The target is thioredoxin.

Target sequence: MLVHPVKDETFREEVLNHNLPVLVDFWAPWCGPCRMVSSIVDQVAEEYAASIKVVKVNTDENPSTASEYGIRSIPTLMIFKDGQRVDTVIGAVPRTTLSNTLSKYIK

Starting nanobody sequence (numbered sequentially along the chain): QLQLVESGGGLVQAGGSMRLSCAASGSIADYVMGWHRQAPGKQRELVAAILGEDTAYDDSVKGRFTISRDNTKNTVYLQMNSLKVEDTAVYYCARWGATGVRSPYWGQGTQVTVSS

Predicted structure:
Amino acid sequence: MLVHPVKDETFREEVLNHNLPVLVDFWAPWCGPCRMVSSIVDQVAEEYAASIKVVKVNTDENPSTASEYGIRSIPTLMIFKDGQRVDTVIGAVPRTTLSNTLSKYIK
Amino acid sequence: QLQLVESGGGLVQAGGSMRLSCAASGSIADYVMGWHRQAPGKQRELVAAILGEDTAYDDSVKGRFTISRDNTKNTVYLQMNSLKVEDTAVYYCARWGATGVRSPYWGQGTQVTVSS
Repeated sequence: MLVHPVKDETFREEVLNHNLPVLVDFWAPWCGPCRMVSSIVDQVAEEYAASIKVVKVNTDENPSTASEYGIRSIPTLMIFKDGQRVDTVIGAVPRTTLSNTLSKYIK
Repeated sequence: QLQLVESGGGLVQAGGSMRLSCAASGSIADYVMGWHRQAPGKQRELVAAILGEDTAYDDSVKGRFTISRDNTKNTVYLQMNSLKVEDTAVYYCARWGATGVRSPYWGQGTQVTVSS
């Protein structure tokens, strides 16, 4: 699929060393709002497939990455560009909010 | 204390339709609302969720079920069409905030039984 899981061991290569902006979805299976955001993120991944890479990180399974980036609540979306975190969206937000945020880094 | 009351369940033949309602005692406008179901011997699973105008569905119900809300009535609906025997379950309404918690507010549930 366009949105695939990333683990603690592969985060640097998949996210930090990537040449397009990377949208990272931090989630967990027990999290109801994460299911809503996952659907929105899937739609965004298809819409922007040529302009961004989209990955997801299960915070229950990948605590080192979650701790490193200070994940205090889920869902949390982060945008990485050129190996740096450039933006963060906390909580479930409408698709329009996510699209507007992403547009800042694609052009 | 927020209360969620489901209604509209019952017995229906396969291929039929049914609409469930979830009346909330408080505002739902800024919250993720959802419908879950639990079939006998199975875990409770998400069926549909709504935040504002954005919706999400389990793959098993896409194209057949529609979640909607009326914020002026603090009510969430689940329109279920083309019902299958596999849809037989207790359906629960839930409310979360913008971030997840392990224990959202749950309704008491309404039984949906689909006969062949």

All structures and binding outcomes described here are computational predictions, and none has been measured.

## Candidate 1: A98P

Binder A98, in CDR3, forms a main-chain hydrogen bond with target A92 and is replaced by proline. The binder bearing A98P is predicted to engage the target less tightly than the starting design does. No reliable bound structure emerges, so the contacts offer no explanation. The starting design is retained.

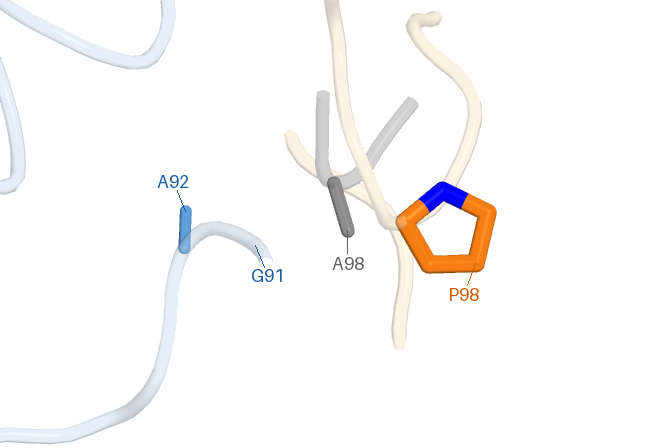
A98P near target G91 and A92, with the old side chain in gray, the new one in orange and target residues in blue. These views use one predicted model apiece and draw its polar contacts as dashes; the text counts only contacts that most of the models share.

## Candidate 2: G52D+W96Y

Binder G52, in CDR2, has no consistent partner, while W96, in CDR3, rests against target G32 and P33. The G52D+W96Y variant is expected to bind less strongly than the starting design. Its placement is uncertain, and the effects of the added charge and the smaller ring cannot be separated. Neither replacement is kept.

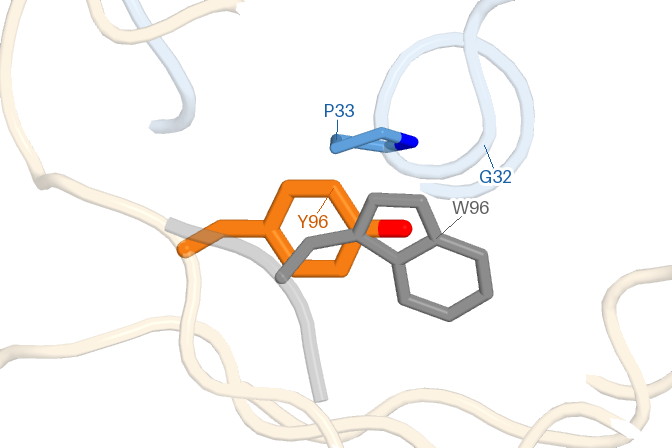
W96Y beside target G32 and P33.

## Candidate 3: A56L+G100A

Binder A56, in CDR2, touches target M36, and G100, in CDR3, shares a backbone hydrogen bond with target I74. According to the prediction, the A56L+G100A variant binds about as well as the starting design. L56 reaches target R35 as well as M36, while A100 keeps the hydrogen bond and meets target W30 and C31. The added contacts bring no evident net benefit, and the starting design stands.

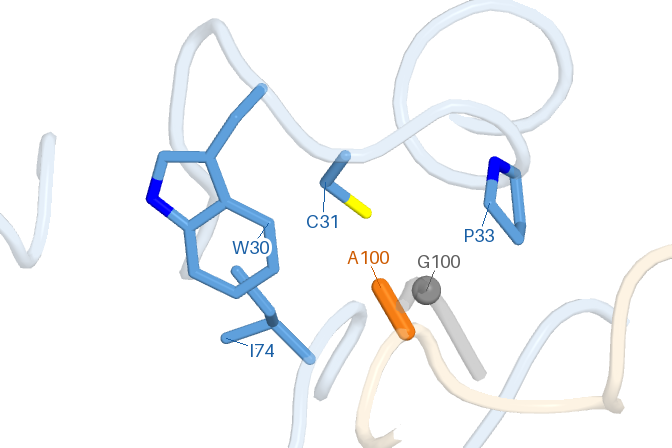
G100A with target W30, C31, P33 and I74.

## Candidate 4: W96Y+A98P

Both replacements fall in CDR3, where W96 covers target G32 and P33 and A98 hydrogen-bonds to target A92. The binder bearing W96Y+A98P is modelled to engage the target about as tightly as the starting design does, and is not adopted. Both interactions survive. Since proline alone was unfavorable, its effect appears to depend on the surrounding residues.

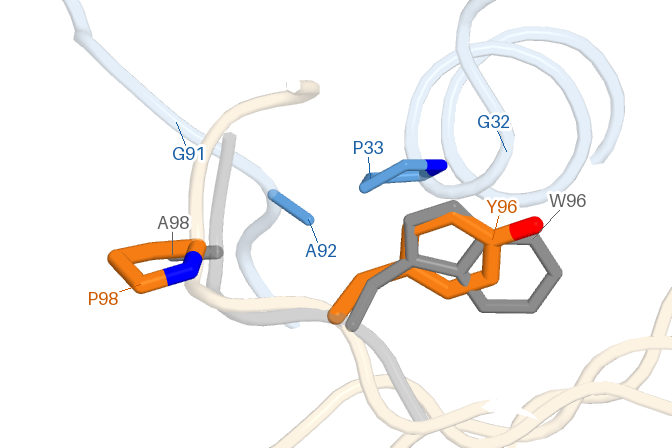
W96Y+A98P with target G32, P33, G91 and A92.

## Candidate 5: T55Q+W96S

Binder T55, in CDR2, only grazes target M36 and S39, whereas W96 lies against target G32 and P33. The T55Q+W96S variant is predicted to bind less strongly than the starting design and is set aside. It has no well-defined position on the target. Loss of the aromatic surface over target P33 is a plausible cause, although the glutamine may contribute.

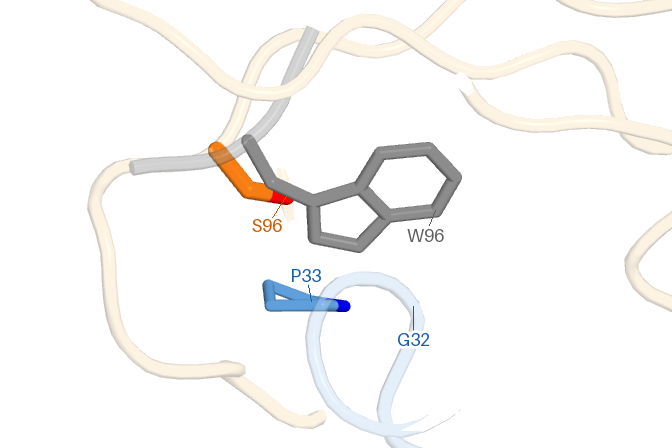
W96S next to target G32 and P33.

## Candidate 6: A56L+A98P

Binder A56 contacts M36 on a target helix, and A98 pairs with the backbone of A92 in a target loop. According to the prediction, the A56L+A98P variant binds better than the starting design, and it becomes the best design so far. L56 spans target R35 and M36, and P98 retains the hydrogen bond, presumably through its carbonyl, since proline has no amide hydrogen. Comparison with candidate 1 shows that leucine helps when proline is present, probably by covering more of the helix. Leucine brought no net gain in candidate 3, so the combination seems to matter.

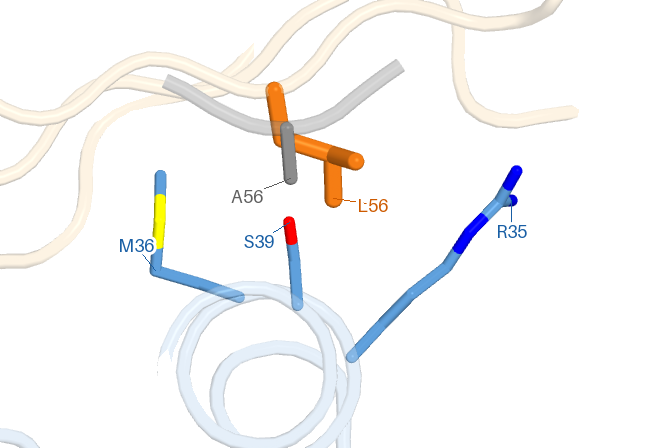
A56L with target R35, M36 and S39.

## Candidate 7: L56S

Binder L56, which lies across target R35 and M36, is replaced by serine. The binder bearing L56S is predicted to engage the target far less tightly than the best design so far does. No dependable complex is obtained. A short, polar side chain probably cannot cover the methionine and the aliphatic stem of the arginine as leucine does. L56 stays.

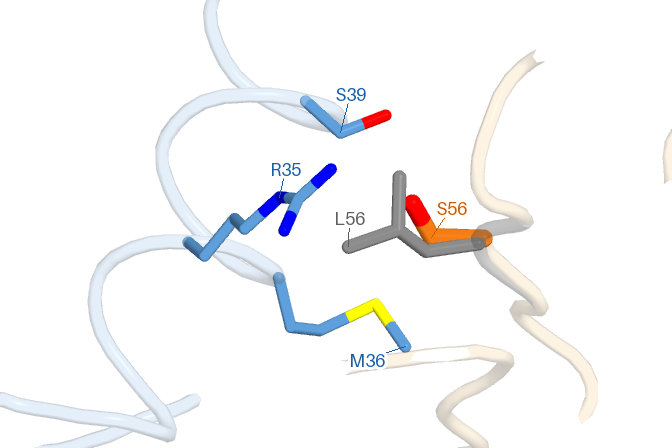
L56S, laid onto the earlier design's pose, with target R35, M36 and S39.

## Candidate 8: T99Q+G100L

In CDR3, T99 touches target S73, and G100 bonds to the backbone of target I74. The T99Q+G100L variant is expected to bind much less strongly than the best design so far and is dropped. Its binding mode is unresolved. Larger side chains may prevent the close approach that backbone pairing requires, but neither replacement can be singled out.

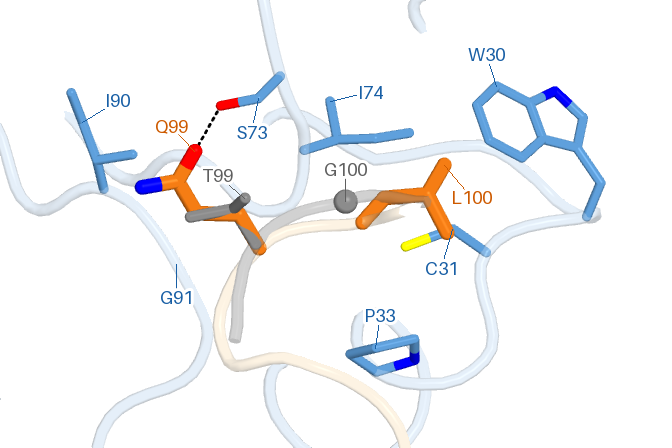
T99Q+G100L among target W30, C31, P33, S73, I74, I90 and G91.

## Candidate 9: D54E+D58Y

In CDR2, D54 contacts target I40 and hydrogen-bonds to the backbone of target R95, while D58 forms a salt bridge with target R35. According to the prediction, the D54E+D58Y variant binds far worse than the best design so far. It cannot be placed reliably. Glutamate may overshoot the hydrogen bond, and tyrosine lacks the charge for a salt bridge, so either could be responsible. Both aspartates remain.

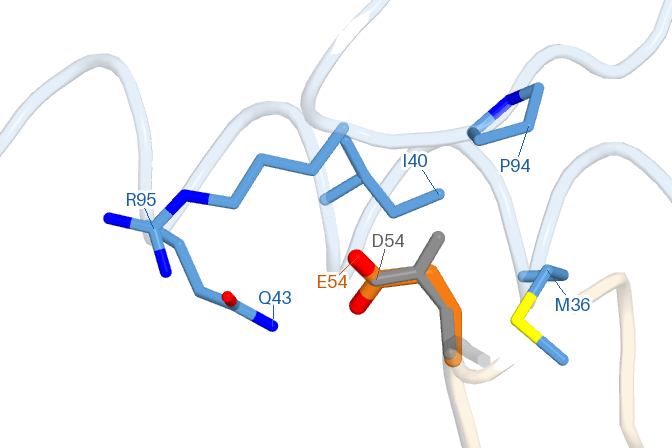
D54E with target M36, I40, Q43, P94 and R95.

## Candidate 10: R102K

Binder R102, in CDR3, leans on target W30. The binder bearing R102K is computed to engage the target about as tightly as the best design so far does. Lysine makes no lasting contact, while binder T99 gains one with target I74. The contact with tryptophan therefore seems either minor or compensated. R102 is retained.

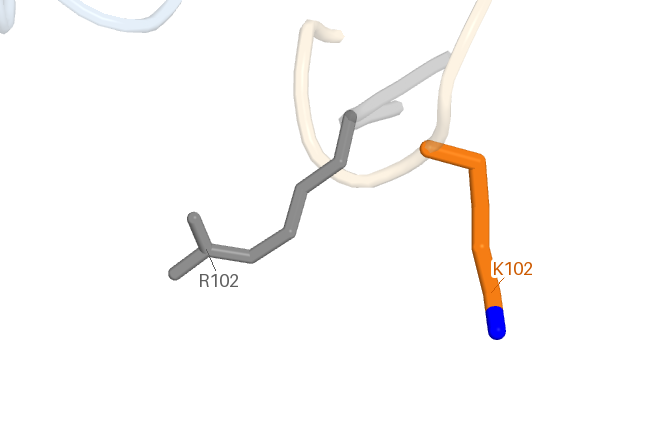
R102K, with the old binder laid onto the new pose and no target residue close enough to be drawn.

## Candidate 11: D54Y+W96Y

Binder D54 sits against target I40 and bonds to the backbone of target R95, and binder W96 covers target G32 and P33. The D54Y+W96Y variant is predicted to bind much less strongly than the best design so far and is discarded. No convincing bound arrangement is found. Because candidate 4 accommodated Y96, suspicion falls on exchanging a compact hydrogen-bond acceptor for a bulky ring at position 54, though that change is not isolated.

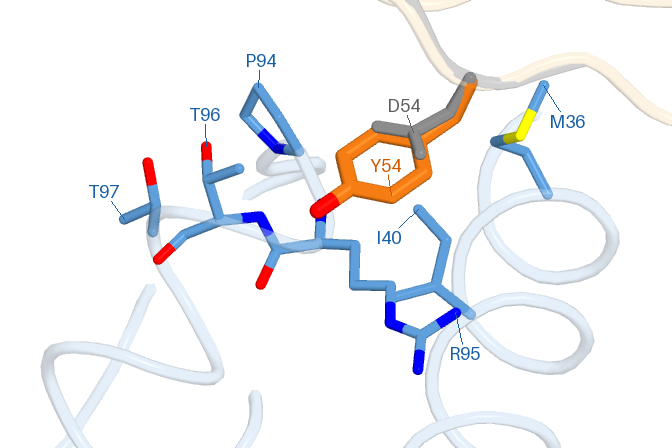
D54Y, laid onto the earlier design's pose, with target M36, I40, P94, R95, T96 and T97.

## Candidate 12: L51V

Binder L51, in CDR2, occupies a hydrophobic patch formed by target M36, A92, V93 and P94. According to the prediction, the L51V variant binds worse than the best design so far. Valine no longer reaches target A92. Binder V32, in CDR1, picks up that contact, but P98 loses its hydrogen bond to the same residue. Leucine's extra length probably both fills the patch and helps keep CDR3 aligned, and L51 is kept.

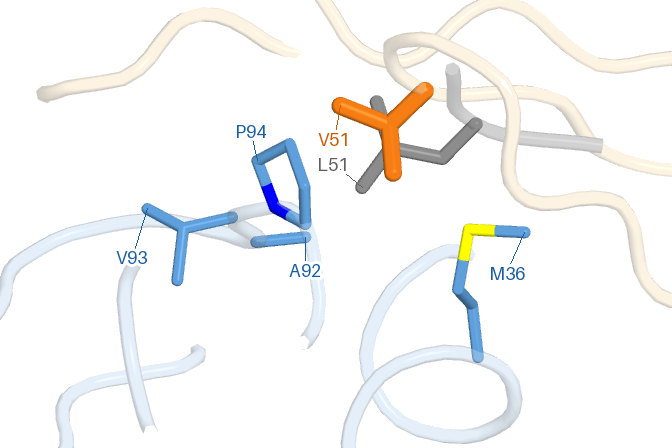
L51V with target M36, A92, V93 and P94.

## Candidate 13: A49M

Binder A49, in CDR2, makes only marginal contact with target M36. The binder bearing A49M is predicted to engage the target more tightly than the best design so far does. Methionine settles against target G32 and M36, where its long, flexible, nonpolar side chain likely fills space that alanine leaves open. A49M is carried forward with A56L+A98P.

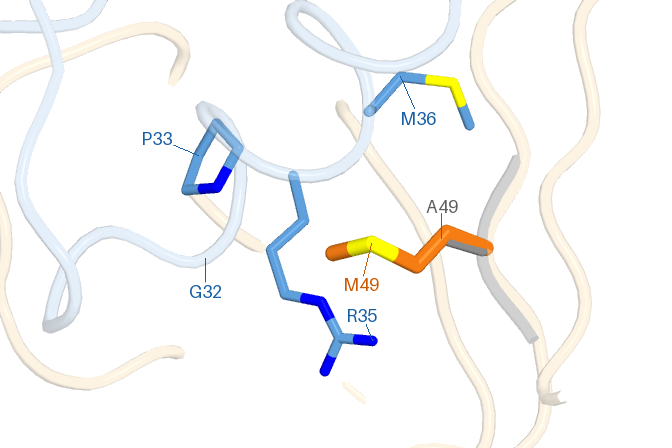
A49M with target G32, P33, R35 and M36.

## Candidate 14: G100A

Binder G100 holds target I74 through a main-chain hydrogen bond. The G100A variant is expected to bind about as strongly as the best design so far. Alanine preserves the bond and adds contacts with target W30, C31 and I74. There appears to be room for a methyl group but little reward for it, so glycine stays.

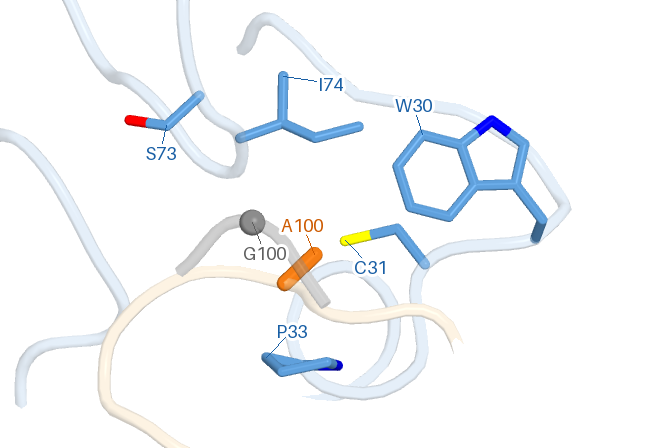
G100A with target W30, C31, P33, S73 and I74.

## Candidate 15: P98M

Binder P98 is hydrogen-bonded to the backbone of target A92. According to the prediction, the P98M variant binds much as the best design so far does. Methionine makes the same bond and gains no other contact, which suggests that in this setting the position acts mainly through its backbone. P98 is retained.

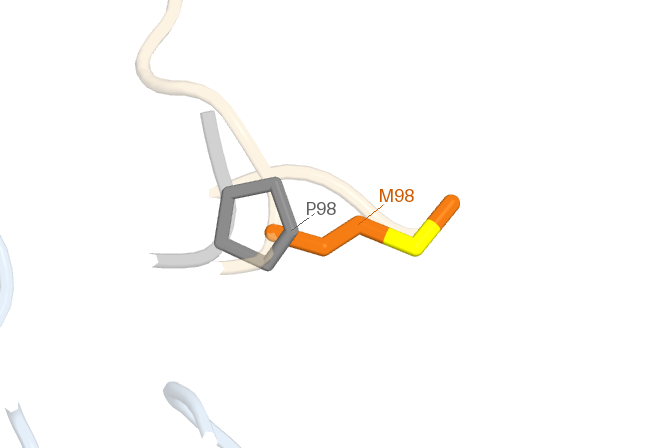
P98M, with no target residue close enough to be drawn.

## Candidate 16: G52D+W96Y

The pair from candidate 2 is now applied to the design carrying A49M+A56L+A98P, in which G52 lacks a steady partner and W96 rests on target G32 and P33. The binder bearing G52D+W96Y is modelled to engage the target more tightly than the best design so far does, and both replacements are adopted. D52 meets target P94, and Y96 preserves the ring's contacts. The new contact may extend the hold of CDR2, but neither replacement can be credited alone. The reversal from candidate 2 suggests that the pair needs support from the replacements adopted since.

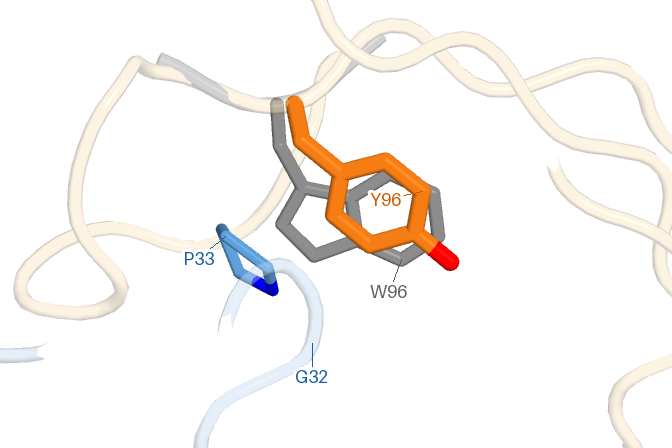
W96Y against target G32 and P33.

## Candidate 17: G100A

In the updated design, binder G100 still pairs with the backbone of target I74. The G100A variant is predicted to bind about as strongly as the best design so far and is not taken up. The bond persists, and alanine touches target W30 and C31. Once more, the backbone interaction seems to count for more than the added contacts.

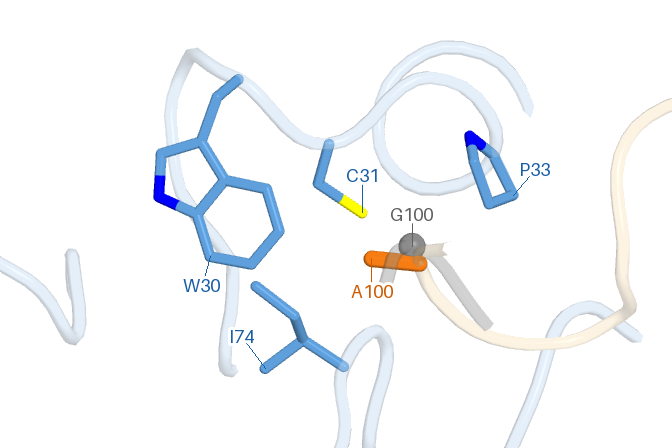
G100A near target W30, C31, P33 and I74.

## Candidate 18: T55I+Y96K

Binder T55 lightly brushes target M36 and S39, and Y96 lies over target G32 and P33. According to the prediction, the T55I+Y96K variant binds far worse than the best design so far, which is left unchanged. Its orientation on the target is uncertain. A flexible, charged lysine is probably a poor substitute for a ring on this nonpolar surface, although, as in candidate 5, position 55 changes too.

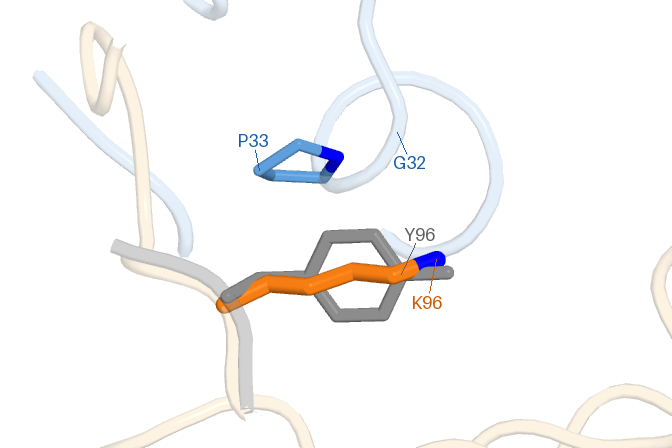
Y96K, laid onto the earlier design's pose, with target G32 and P33.

## Candidate 19: M49A+P98M

Binder M49 presses against target M36, and P98 bonds to the backbone of target A92. The binder bearing M49A+P98M is predicted to engage the target far less tightly than the best design so far does, and is rejected. A49 scarcely reaches target M36, whereas M98 keeps the hydrogen bond. Since P98M alone was neutral in candidate 15 and A49M alone helped in candidate 13, lost packing at position 49 is the likelier cause.

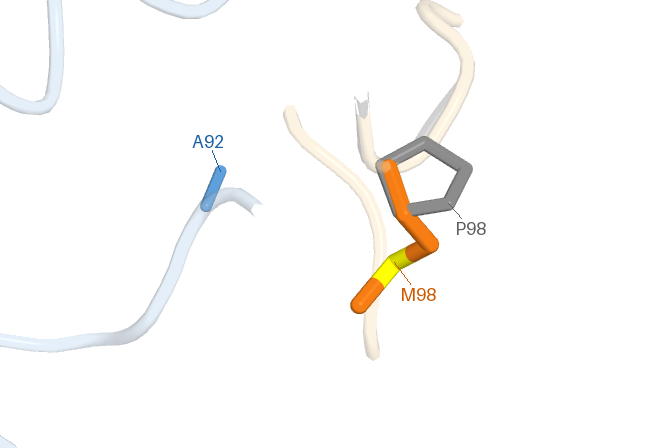
P98M with target A92.

## Final design

The best design overall is candidate 16, which carries A49M+G52D+A56L+W96Y+A98P. It is predicted to bind far better than the starting nanobody, and its interface is modelled with moderate confidence.

Final sequence: QLQLVESGGGLVQAGGSMRLSCAASGSIADYVMGWHRQAPGKQRELVAMILDEDTLYDDSVKGRFTISRDNTKNTVYLQMNSLKVEDTAVYYCARYGPTGVRSPYWGQGTQVTVSS

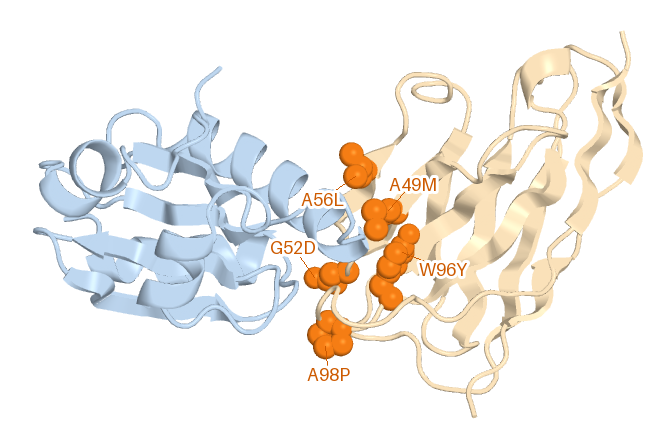
The whole final complex, with the target in pale blue, the binder in pale orange and the side chains that differ from the start as orange spheres.

## What the predictions favor

The predictions favor sizeable nonpolar side chains around target M36, supplied in CDR2 by M49, L51 and L56. Binder L51 also reaches target A92, V93 and P94, and L56 joins framework L46 on target R35. A smaller residue at any of these three CDR2 positions weakens predicted binding. Nearby, aspartate suits binder position 54, where it bonds to the backbone of target R95, and D52 against target P94 is favored together with Y96 once the other adopted replacements are present.

In CDR3, the predictions favor an aromatic ring at position 96 over target G32 and P33, and main-chain hydrogen bonds from positions 98 and 100 to target A92 and I74. Proline or methionine serves at 98 once M49 and L56 are in place, and glycine or alanine serves at 100. The contact between binder R102 and target W30 appears dispensable.

The changes to avoid are shortening the side chains around target M36 and, less certainly because each was tested only within a pair, placing serine or lysine at binder position 96, replacing D54 or D58, or enlarging positions 99 and 100 together.